# Shaping an antibody interface on a helical bacterial protein

The antibody Fv studied here covers a mostly helical surface of a carboxymuconolactone decarboxylase-like domain-containing protein from Bacillales. This surface mixes charged and amide side chains with aliphatic and aromatic patches.

Target: MNQCLQAIRDYKESVGVFQQMSPEFTQAYNEFTGVSFAEGSLSQKEKQLIALGVSLASQDEYCILYHTMEALHKGATEQEIYEALQVTAALRGGAAFSQLSLVRRALAVFKDQMQ

Starting design: VH: EVQLVESGGGLVQPGGSLRLSCAASGFTLSDYEMNWVRQAPGKGLEWVGEIGDYSGKPTTHYAESVKGRFTISRDDSKNSLYLQMNSLKTEDTAVYYCARIVDFIFRLVYPDENDSPWGQGTTVTVSS VL: DIVMTQTPLSLSVTPGQPASISCKSSQSLVFLYGHIQLNWVLQKPGQSPQRLIYEASNRDSGVPDRFSGSGSGTDFTLKISRVEAEDVGVYYCMQDLYLITFGQGTKLEIK

Here is the predicted structure of the unmutated complex.
Amino acid sequence: MNQCLQAIRDYKESVGVFQQMSPEFTQAYNEFTGVSFAEGSLSQKEKQLIALGVSLASQDEYCILYHTMEALHKGATEQEIYEALQVTAALRGGAAFSQLSLVRRALAVFKDQMQ
Amino acid sequence: EVQLVESGGGLVQPGGSLRLSCAASGFTLSDYEMNWVRQAPGKGLEWVGEIGDYSGKPTTHYAESVKGRFTISRDDSKNSLYLQMNSLKTEDTAVYYCARIVDFIFRLVYPDENDSPWGQGTTVTVSS
Amino acid sequence: DIVMTQTPLSLSVTPGQPASISCKSSQSLVFLYGHIQLNWVLQKPGQSPQRLIYEASNRDSGVPDRFSGSGSGTDFTLKISRVEAEDVGVYYCMQDLYLITFGQGTKLEIK
């Protein structure tokens, strides 16, 4: 099982479990994030790059993998991904930069699928 | 080519047991979330259950109508999916399909592998 | 369980005319960050089901562009701009947010 696929699948399963316990909260939260990431004045790609920056700053492994993959699917280039890391590192220093291995893992998986 | 072939259907009495098999070719079955779906005569589609890897372990979920009576399993060495059906009832009479139902998570990681094949089905008849 | 309700349950259409099928879910099918967990599945007579639309509006490979899906939240629509003879079958909406469930099906016939 691909490590990126496994991590993201585990996340969805956990949200599904939480939905059964707290359905009103989970549904509202899903809708809220859906509105946040909709195409607007910022493109969906730009929003995913912002989310990647926030994920790097928060050191959230699942979100780093997830939002790197989402950014790539929305048309982000490898250079744009690295520039999101650069911006985050300027603000959060080595804590953001130390997460480069997760970004590179997602990039490697995406490159293997995209020619 | 990707194929799913179900087998093991037949006639069985209420209270009996039956084991269905689904042989996969053209892909590694354990990389995907796999599903059983059934269709009673003249009725719509009803999801039966799923098996997938969660936290590195095979994990199953079932429809309430079959929970406790049906068990999904997989044999990776044979690239095969199974449905063990116990305590069968007449309302379990249906064509049973195995299906690879690809969700958005799989599409996110493997964008070129979005196919969602279904098998041809195997018929289970539960009657006296 | 998430209940999926389709209307109409049966539809008879003159070739070349449009068709529209509605699907309503008992709860929102939006997953985190805007992924809509709604699919459309077609079962042609005597055949196994096949997916036509995923994430509410995306056509599967090989599906003609006369098929279009729309909607978000709880209300979804499948449209066929010009119905052809090969479109005969039963159309199901299917949610994959949590523990897959199907609508009752809409039988499309040609007149």

The prefixes H: and L: mark the binder's heavy and light chains, and unprefixed residues belong to the target. Numbering runs sequentially along each chain. All structures and binding changes are computed from a model, not measured. Each round makes swaps in the template, the best design so far.

## Round 1

H:Val109 to Tyr enlarges a CDR-H3 residue resting on Leu5. In CDR-L1, L:Val30 to Leu changes a residue that touches Glu31 and makes a backbone hydrogen bond to Asn30.

The pair is predicted to weaken binding and is dropped. The tyrosine adds Cys4, Met69 and the target's Val109, and the leucine packs against Asn30, but H:Leu108 loses Tyr66. Extra bulk may displace neighbouring side chains.

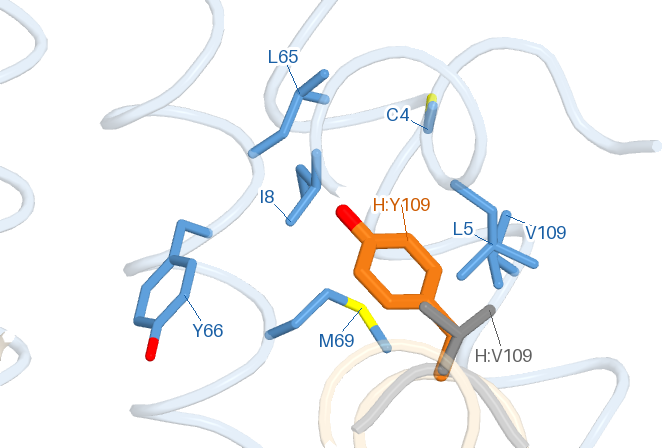
H:Val109 to Tyr, with the old side chain gray, the new one orange, and target residues including Cys4, Leu5 and Met69 blue. These views use one predicted model apiece and draw its polar contacts as dashes; some don't hold up in repeat predictions, and the text doesn't count them.

## Round 2

H:Phe106 to Trp changes a CDR-H3 contact with Leu5, while L:Leu97 to Tyr replaces a CDR-L3 residue that grazes Lys12 and Gln19.

Computed binding hardly moves, so the template stands. Tryptophan keeps Leu5, and tyrosine hydrogen-bonds to Lys12, Gln19 and Asn30. These bonds may merely repay the cost of displacing water.

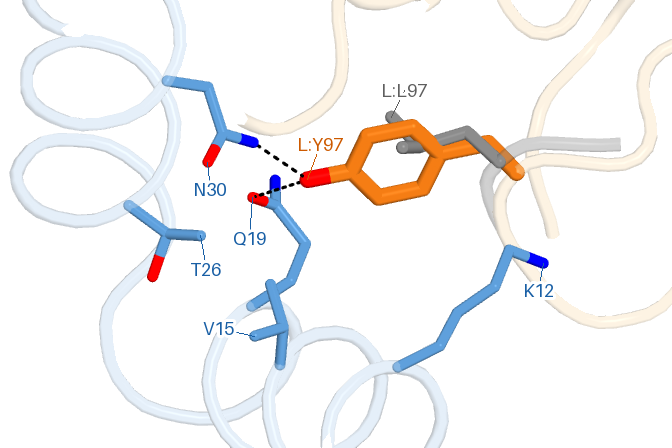
L:Leu97 to Tyr beside Lys12, Gln19 and Asn30.

## Round 3

H:Val109 to Met and L:Val30 to His revisit the contacts with Leu5 and Glu31. L:Tyr33 to Leu removes a CDR-L1 ring lying against Thr33, Phe37, Tyr66 and His67.

The variant scores below the template and is discarded. Methionine reaches the same extra residues as tyrosine in round 1, and the other two positions keep their partners. Crowding or loss of the ring could be responsible, but the contacts do not settle it.

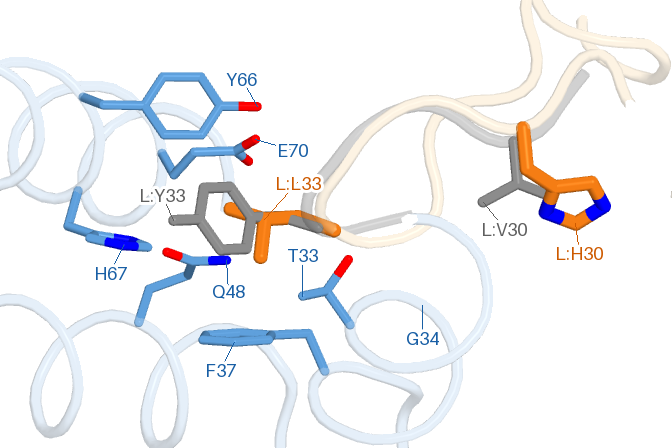
L:Tyr33 to Leu and L:Val30 to His, with Thr33, Phe37, Tyr66 and His67.

## Round 4

H:Ile105 to Glu puts a charge where CDR-H3 meets Ile8, Arg9 and Lys12. L:Leu32 to Ile reshapes a CDR-L1 contact with Tyr11, Tyr29 and Asn30.

The combination is predicted to be neutral and is not kept. Glutamate forms salt bridges with Arg9 and Lys12, and isoleucine trades Asn30 for Val15. Losses elsewhere, including the bond from H:His61 to Glu13, may cancel any gain.

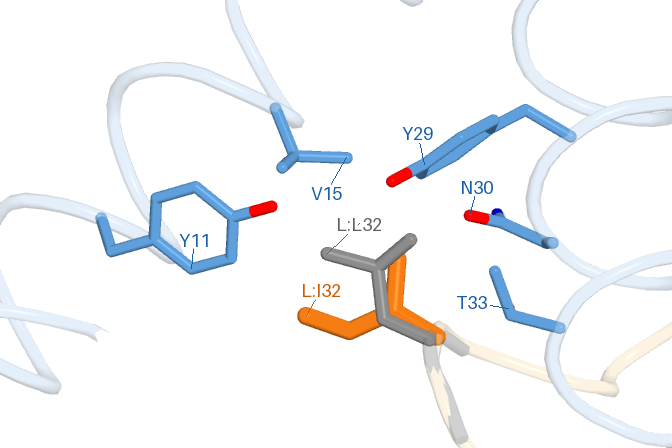
L:Leu32 to Ile among Tyr11, Val15 and Tyr29.

## Round 5

H:Ile105 to Met alters the same contact with Ile8, Arg9 and Lys12. L:Asp96 to Glu lengthens a CDR-L3 residue with a backbone hydrogen bond to Lys12.

The design scores level with the template, which stays. Methionine loses Arg9, while the Lys12 bond survives, probably because a backbone interaction depends little on side-chain length.

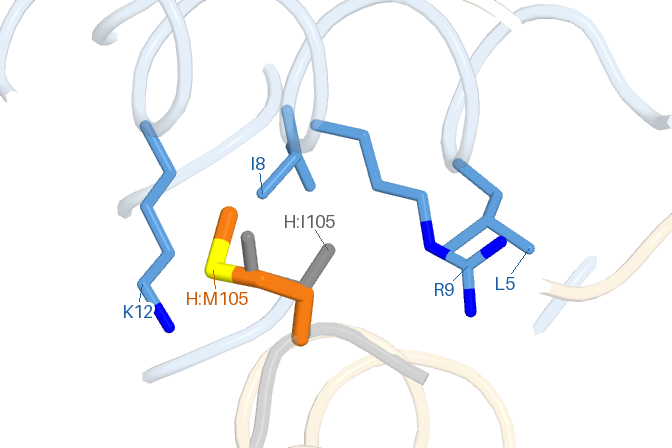
H:Ile105 to Met near Ile8, Arg9 and Lys12.

## Round 6

In CDR-H3, H:Asp103 to Trp replaces the salt-bridge partner of Arg9 and Lys12, and H:Phe104 to Ala removes a ring touching Lys12 and Tyr66.

Predicted binding is about the same, and neither swap is retained. Alanine makes no lasting contact, but tryptophan lies against Ile8 and Lys12, so one ring may partly compensate for the other.

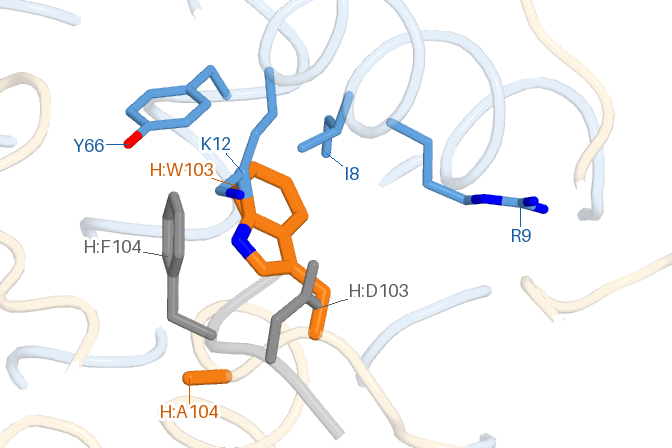
H:Asp103 to Trp and H:Phe104 to Ala, with Ile8, Arg9, Lys12 and Tyr66.

## Round 7

H:Ile105 to Leu changes the branching beside Ile8, Arg9 and Lys12. H:Tyr110 to Asn takes a CDR-H3 ring off Leu5 and Gln113, and L:Leu97 to His alters the faint contact with Lys12 and Gln19.

Together they are expected to hurt binding, leaving the template unchanged. Histidine bonds to Gln19, but leucine loses Arg9 and asparagine scarcely reaches the target. H:Phe104 and L:Phe31 also leave Lys12, so reduced packing is a plausible cause.

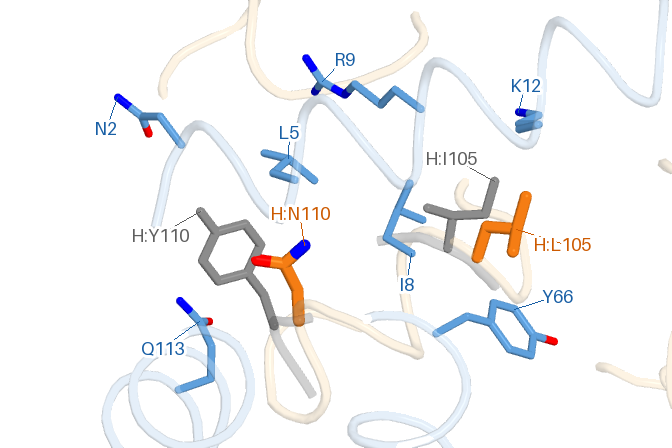
H:Ile105 to Leu and H:Tyr110 to Asn, with Leu5, Ile8, Lys12 and Gln113.

## Round 8

L:Phe31 to Tyr adds a hydroxyl to a CDR-L1 ring on Lys12 and Val15. L:Leu32 to Asn makes the contact with Tyr11, Tyr29 and Asn30 polar.

Computed binding goes up, and both swaps enter the template. Tyrosine keeps the ring's partners, while asparagine hydrogen-bonds to Tyr11 and Asn30. An amide may suit these polar groups better than leucine does, although either swap could supply the gain.

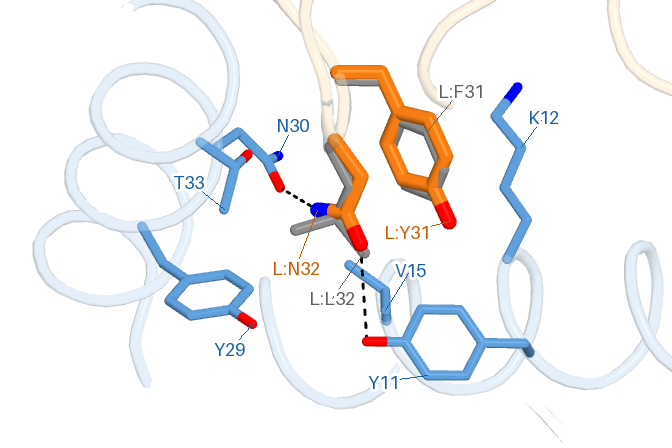
L:Leu32 to Asn and L:Phe31 to Tyr, with Tyr11, Lys12, Val15 and Asn30.

## Round 9

Three swaps fall in CDR-H3. H:Leu108 to Ile changes a contact with Tyr66, Met69, Glu70 and His73. H:Tyr110 to Phe alters a ring now touching Asn2 and Gln113, and H:Asp112 to Ile replaces an acid that brushes Gln113 and Met114.

The set is predicted to strengthen binding and is carried forward. H:Ile108 keeps only Met69 and His73, H:Phe110 sits on Leu5 and Gln113, and H:Ile112 has no stable partner. A less polar loop may suit this largely hydrophobic patch, but the contacts single out no swap.

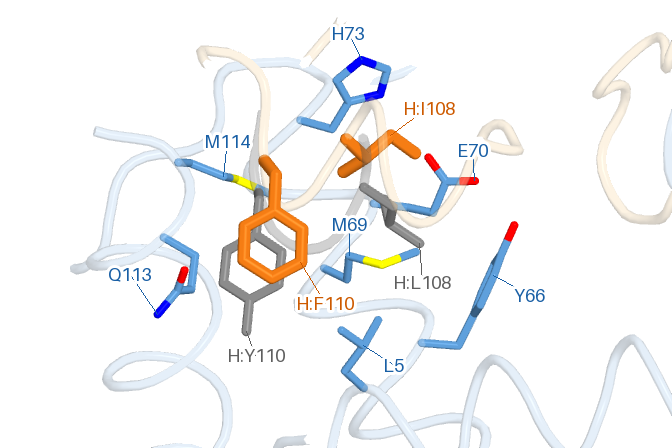
H:Leu108 to Ile and H:Tyr110 to Phe, with Leu5, Met69, His73 and Gln113.

## Round 10

H:Pro111 to Ile replaces a CDR-H3 proline on Met114. In CDR-L1, L:Asn32 to Leu removes an amide bonded to Asn30, and L:Gly34 to Leu adds a side chain just within reach of the target's Gly34.

Computed binding goes down, so the swaps are set aside. H:Ile111 meets the target's Phe110, L:Leu32 packs against Tyr11 and Tyr29, and L:Leu34 covers Gly34 and Ala38. The missing amide, or altered loop geometry without proline and glycine, may outweigh this packing.

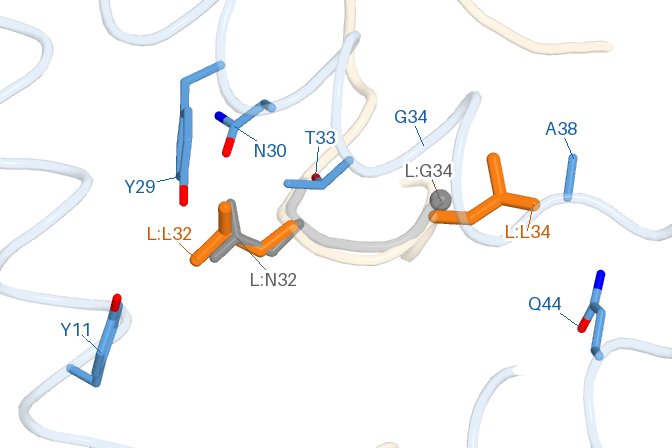
L:Asn32 to Leu and L:Gly34 to Leu, with Tyr11, Asn30, Gly34 and Ala38.

## Round 11

H:Arg107 to Thr changes a CDR-H3 residue with no persistent target contact. L:Gln27 to Tyr replaces a CDR-L1 amide that bonds to Gln19 and touches the target's Gln27.

The pair is predicted to be beneficial and joins the template. Tyrosine lies across Gln19, Pro23 and Gln27, hydrogen-bonding to the backbone of the latter two. Its ring and hydroxyl offer a likely explanation, though threonine, still without a partner, could act indirectly.

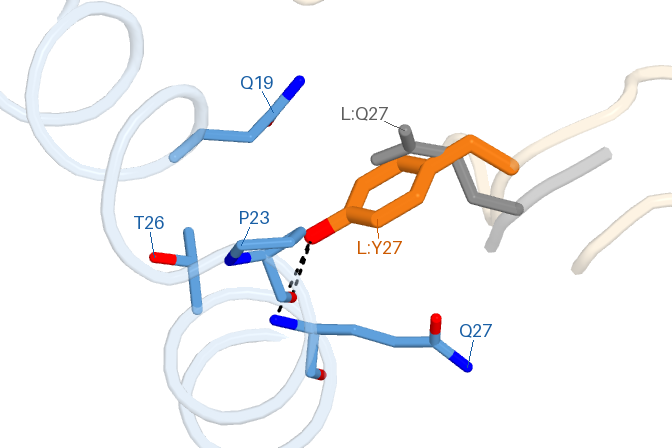
L:Gln27 to Tyr beside Gln19, Pro23 and Gln27.

## Round 12

L:Asn32 to Tyr enlarges a residue now bonded to Asn30 and Thr33, while L:Tyr33 to Ile removes the ring on Thr33, Phe37, Tyr66 and His67.

Little change in binding is expected, and the template is retained. The new tyrosine takes over the hydrogen bond to His67 and packs against Tyr66, while isoleucine keeps Phe37. The ring's role appears to pass to its neighbour.

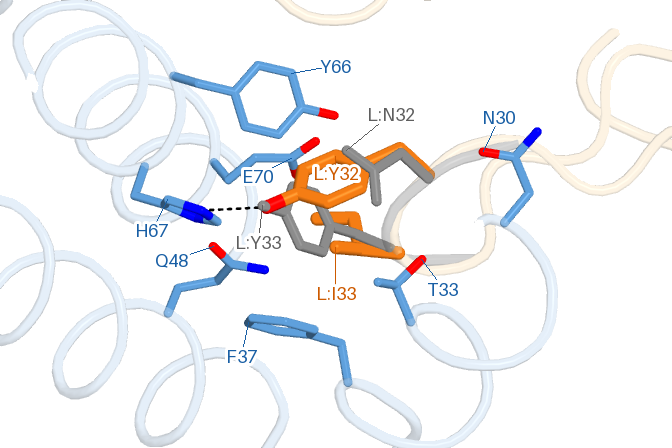
L:Tyr33 to Ile and L:Asn32 to Tyr, with Thr33, Phe37, Tyr66 and His67.

## Round 13

L:Tyr27 to Gln and L:Tyr31 to Phe restore two starting residues. The first tyrosine covers Gln19, Pro23 and Gln27, and the second Lys12 and Val15.

This variant scores far below the template and is rejected. Glutamine bonds to Gln19 and Gln27 but loses Pro23, while phenylalanine keeps its partners and adds Tyr11. Bonds from L:Asn32 to Thr33 and L:Tyr33 to His67 also disappear, suggesting that one or both replaced tyrosines help seat CDR-L1.

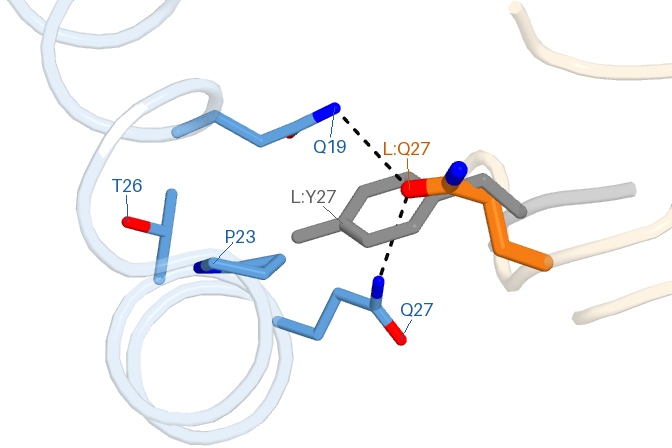
L:Tyr27 to Gln beside Gln19, Pro23 and Gln27.

## Round 14

L:Tyr27 to Gln and L:Tyr31 to Phe recur at the same sites, joined by H:Phe110 to His at the contact with Leu5 and Gln113.

Computed binding falls sharply, and the template stays. Histidine adds a hydrogen bond to Gln113, but glutamine only skims the target. The light-chain pair suffices for a large predicted loss, so the effect of histidine remains unclear.

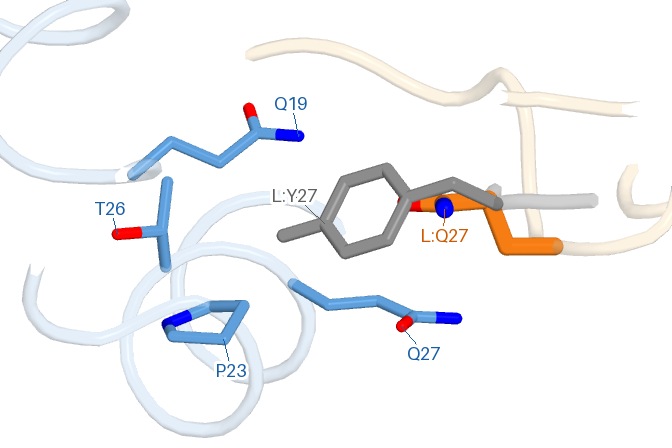
L:Tyr27 to Gln with Gln19, Pro23, Thr26 and Gln27.

## Round 15

H:Asp103 to Thr removes a salt bridge to Arg9. L:Gln37 to Trp replaces a CDR-L1 amide that packs against Lys12 and hydrogen-bonds to it.

The pair is predicted to be strongly deleterious and is not adopted. The model cannot place the binder reliably, so there are no new contacts to interpret. Since round 6 tolerates losing the aspartate, crowding by this tryptophan is a reasonable but unproven suspect.

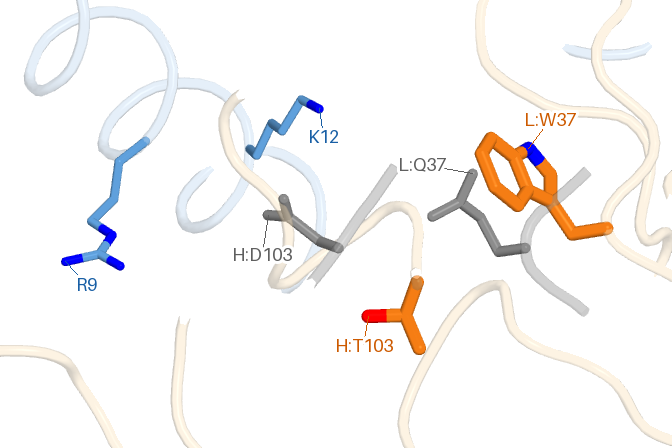
L:Gln37 to Trp and H:Asp103 to Thr, with Arg9 and Lys12.

## Round 16

L:His35 to Asn shrinks a CDR-L1 residue bonded to Tyr66 and Glu70. L:Tyr98 to Lys replaces a CDR-L3 ring covering Gly16, Val17 and Gln20.

These swaps are expected to hurt binding greatly and are discarded. Asparagine keeps both hydrogen bonds but no longer packs against Glu70, and lysine touches only Gln19 and Gln20. A flexible, charged chain probably covers the flat surface at Gly16 poorly, though both swaps may contribute.

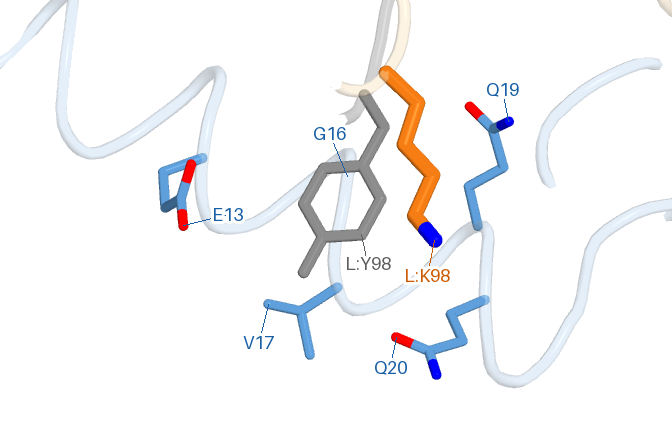
L:Tyr98 to Lys near Gly16, Val17, Gln19 and Gln20.

## What the target wants

The best design comes from round 11, carries the swaps of rounds 8, 9 and 11, and is predicted to bind far better than the start.

Final design: VH: EVQLVESGGGLVQPGGSLRLSCAASGFTLSDYEMNWVRQAPGKGLEWVGEIGDYSGKPTTHYAESVKGRFTISRDDSKNSLYLQMNSLKTEDTAVYYCARIVDFIFTIVFPIENDSPWGQGTTVTVSS VL: DIVMTQTPLSLSVTPGQPASISCKSSYSLVYNYGHIQLNWVLQKPGQSPQRLIYEASNRDSGVPDRFSGSGSGTDFTLKISRVEAEDVGVYYCMQDLYLITFGQGTKLEIK

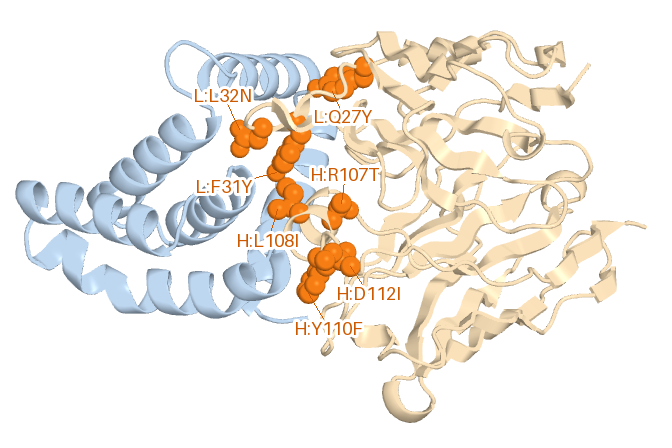
The final complex, with the target pale blue, the binder pale orange, and side chains that differ from the start as orange spheres.

On the light chain, the predictions favor rings laid against the helices and supported by hydrogen bonds. These are L:Tyr27 at Pro23, L:Tyr31 at Lys12 and Val15, L:Tyr98 over Gly16, and a tyrosine reaching His67 from L:33 or L:32. Polar L:Asn32, L:His35 and L:Gln37 supply bonds to Thr33, Glu70 and Lys12, respectively.

On the heavy chain, they favor compact hydrophobic residues and a ring, from H:Ile108 through H:Pro111, against Leu5, Met69, His73, Gln113 and Met114. H:Asp53 and H:Asp103 pair with Arg9, while H:105 tolerates varied chemistry.

The predictions argue against enlarging H:Val109 and L:Val30 together, adding bulk at L:Gln37, or stripping rings without a replacement nearby. Extra contacts alone do not ensure a computed gain, and because every round combines swaps, each single-position preference remains an inference.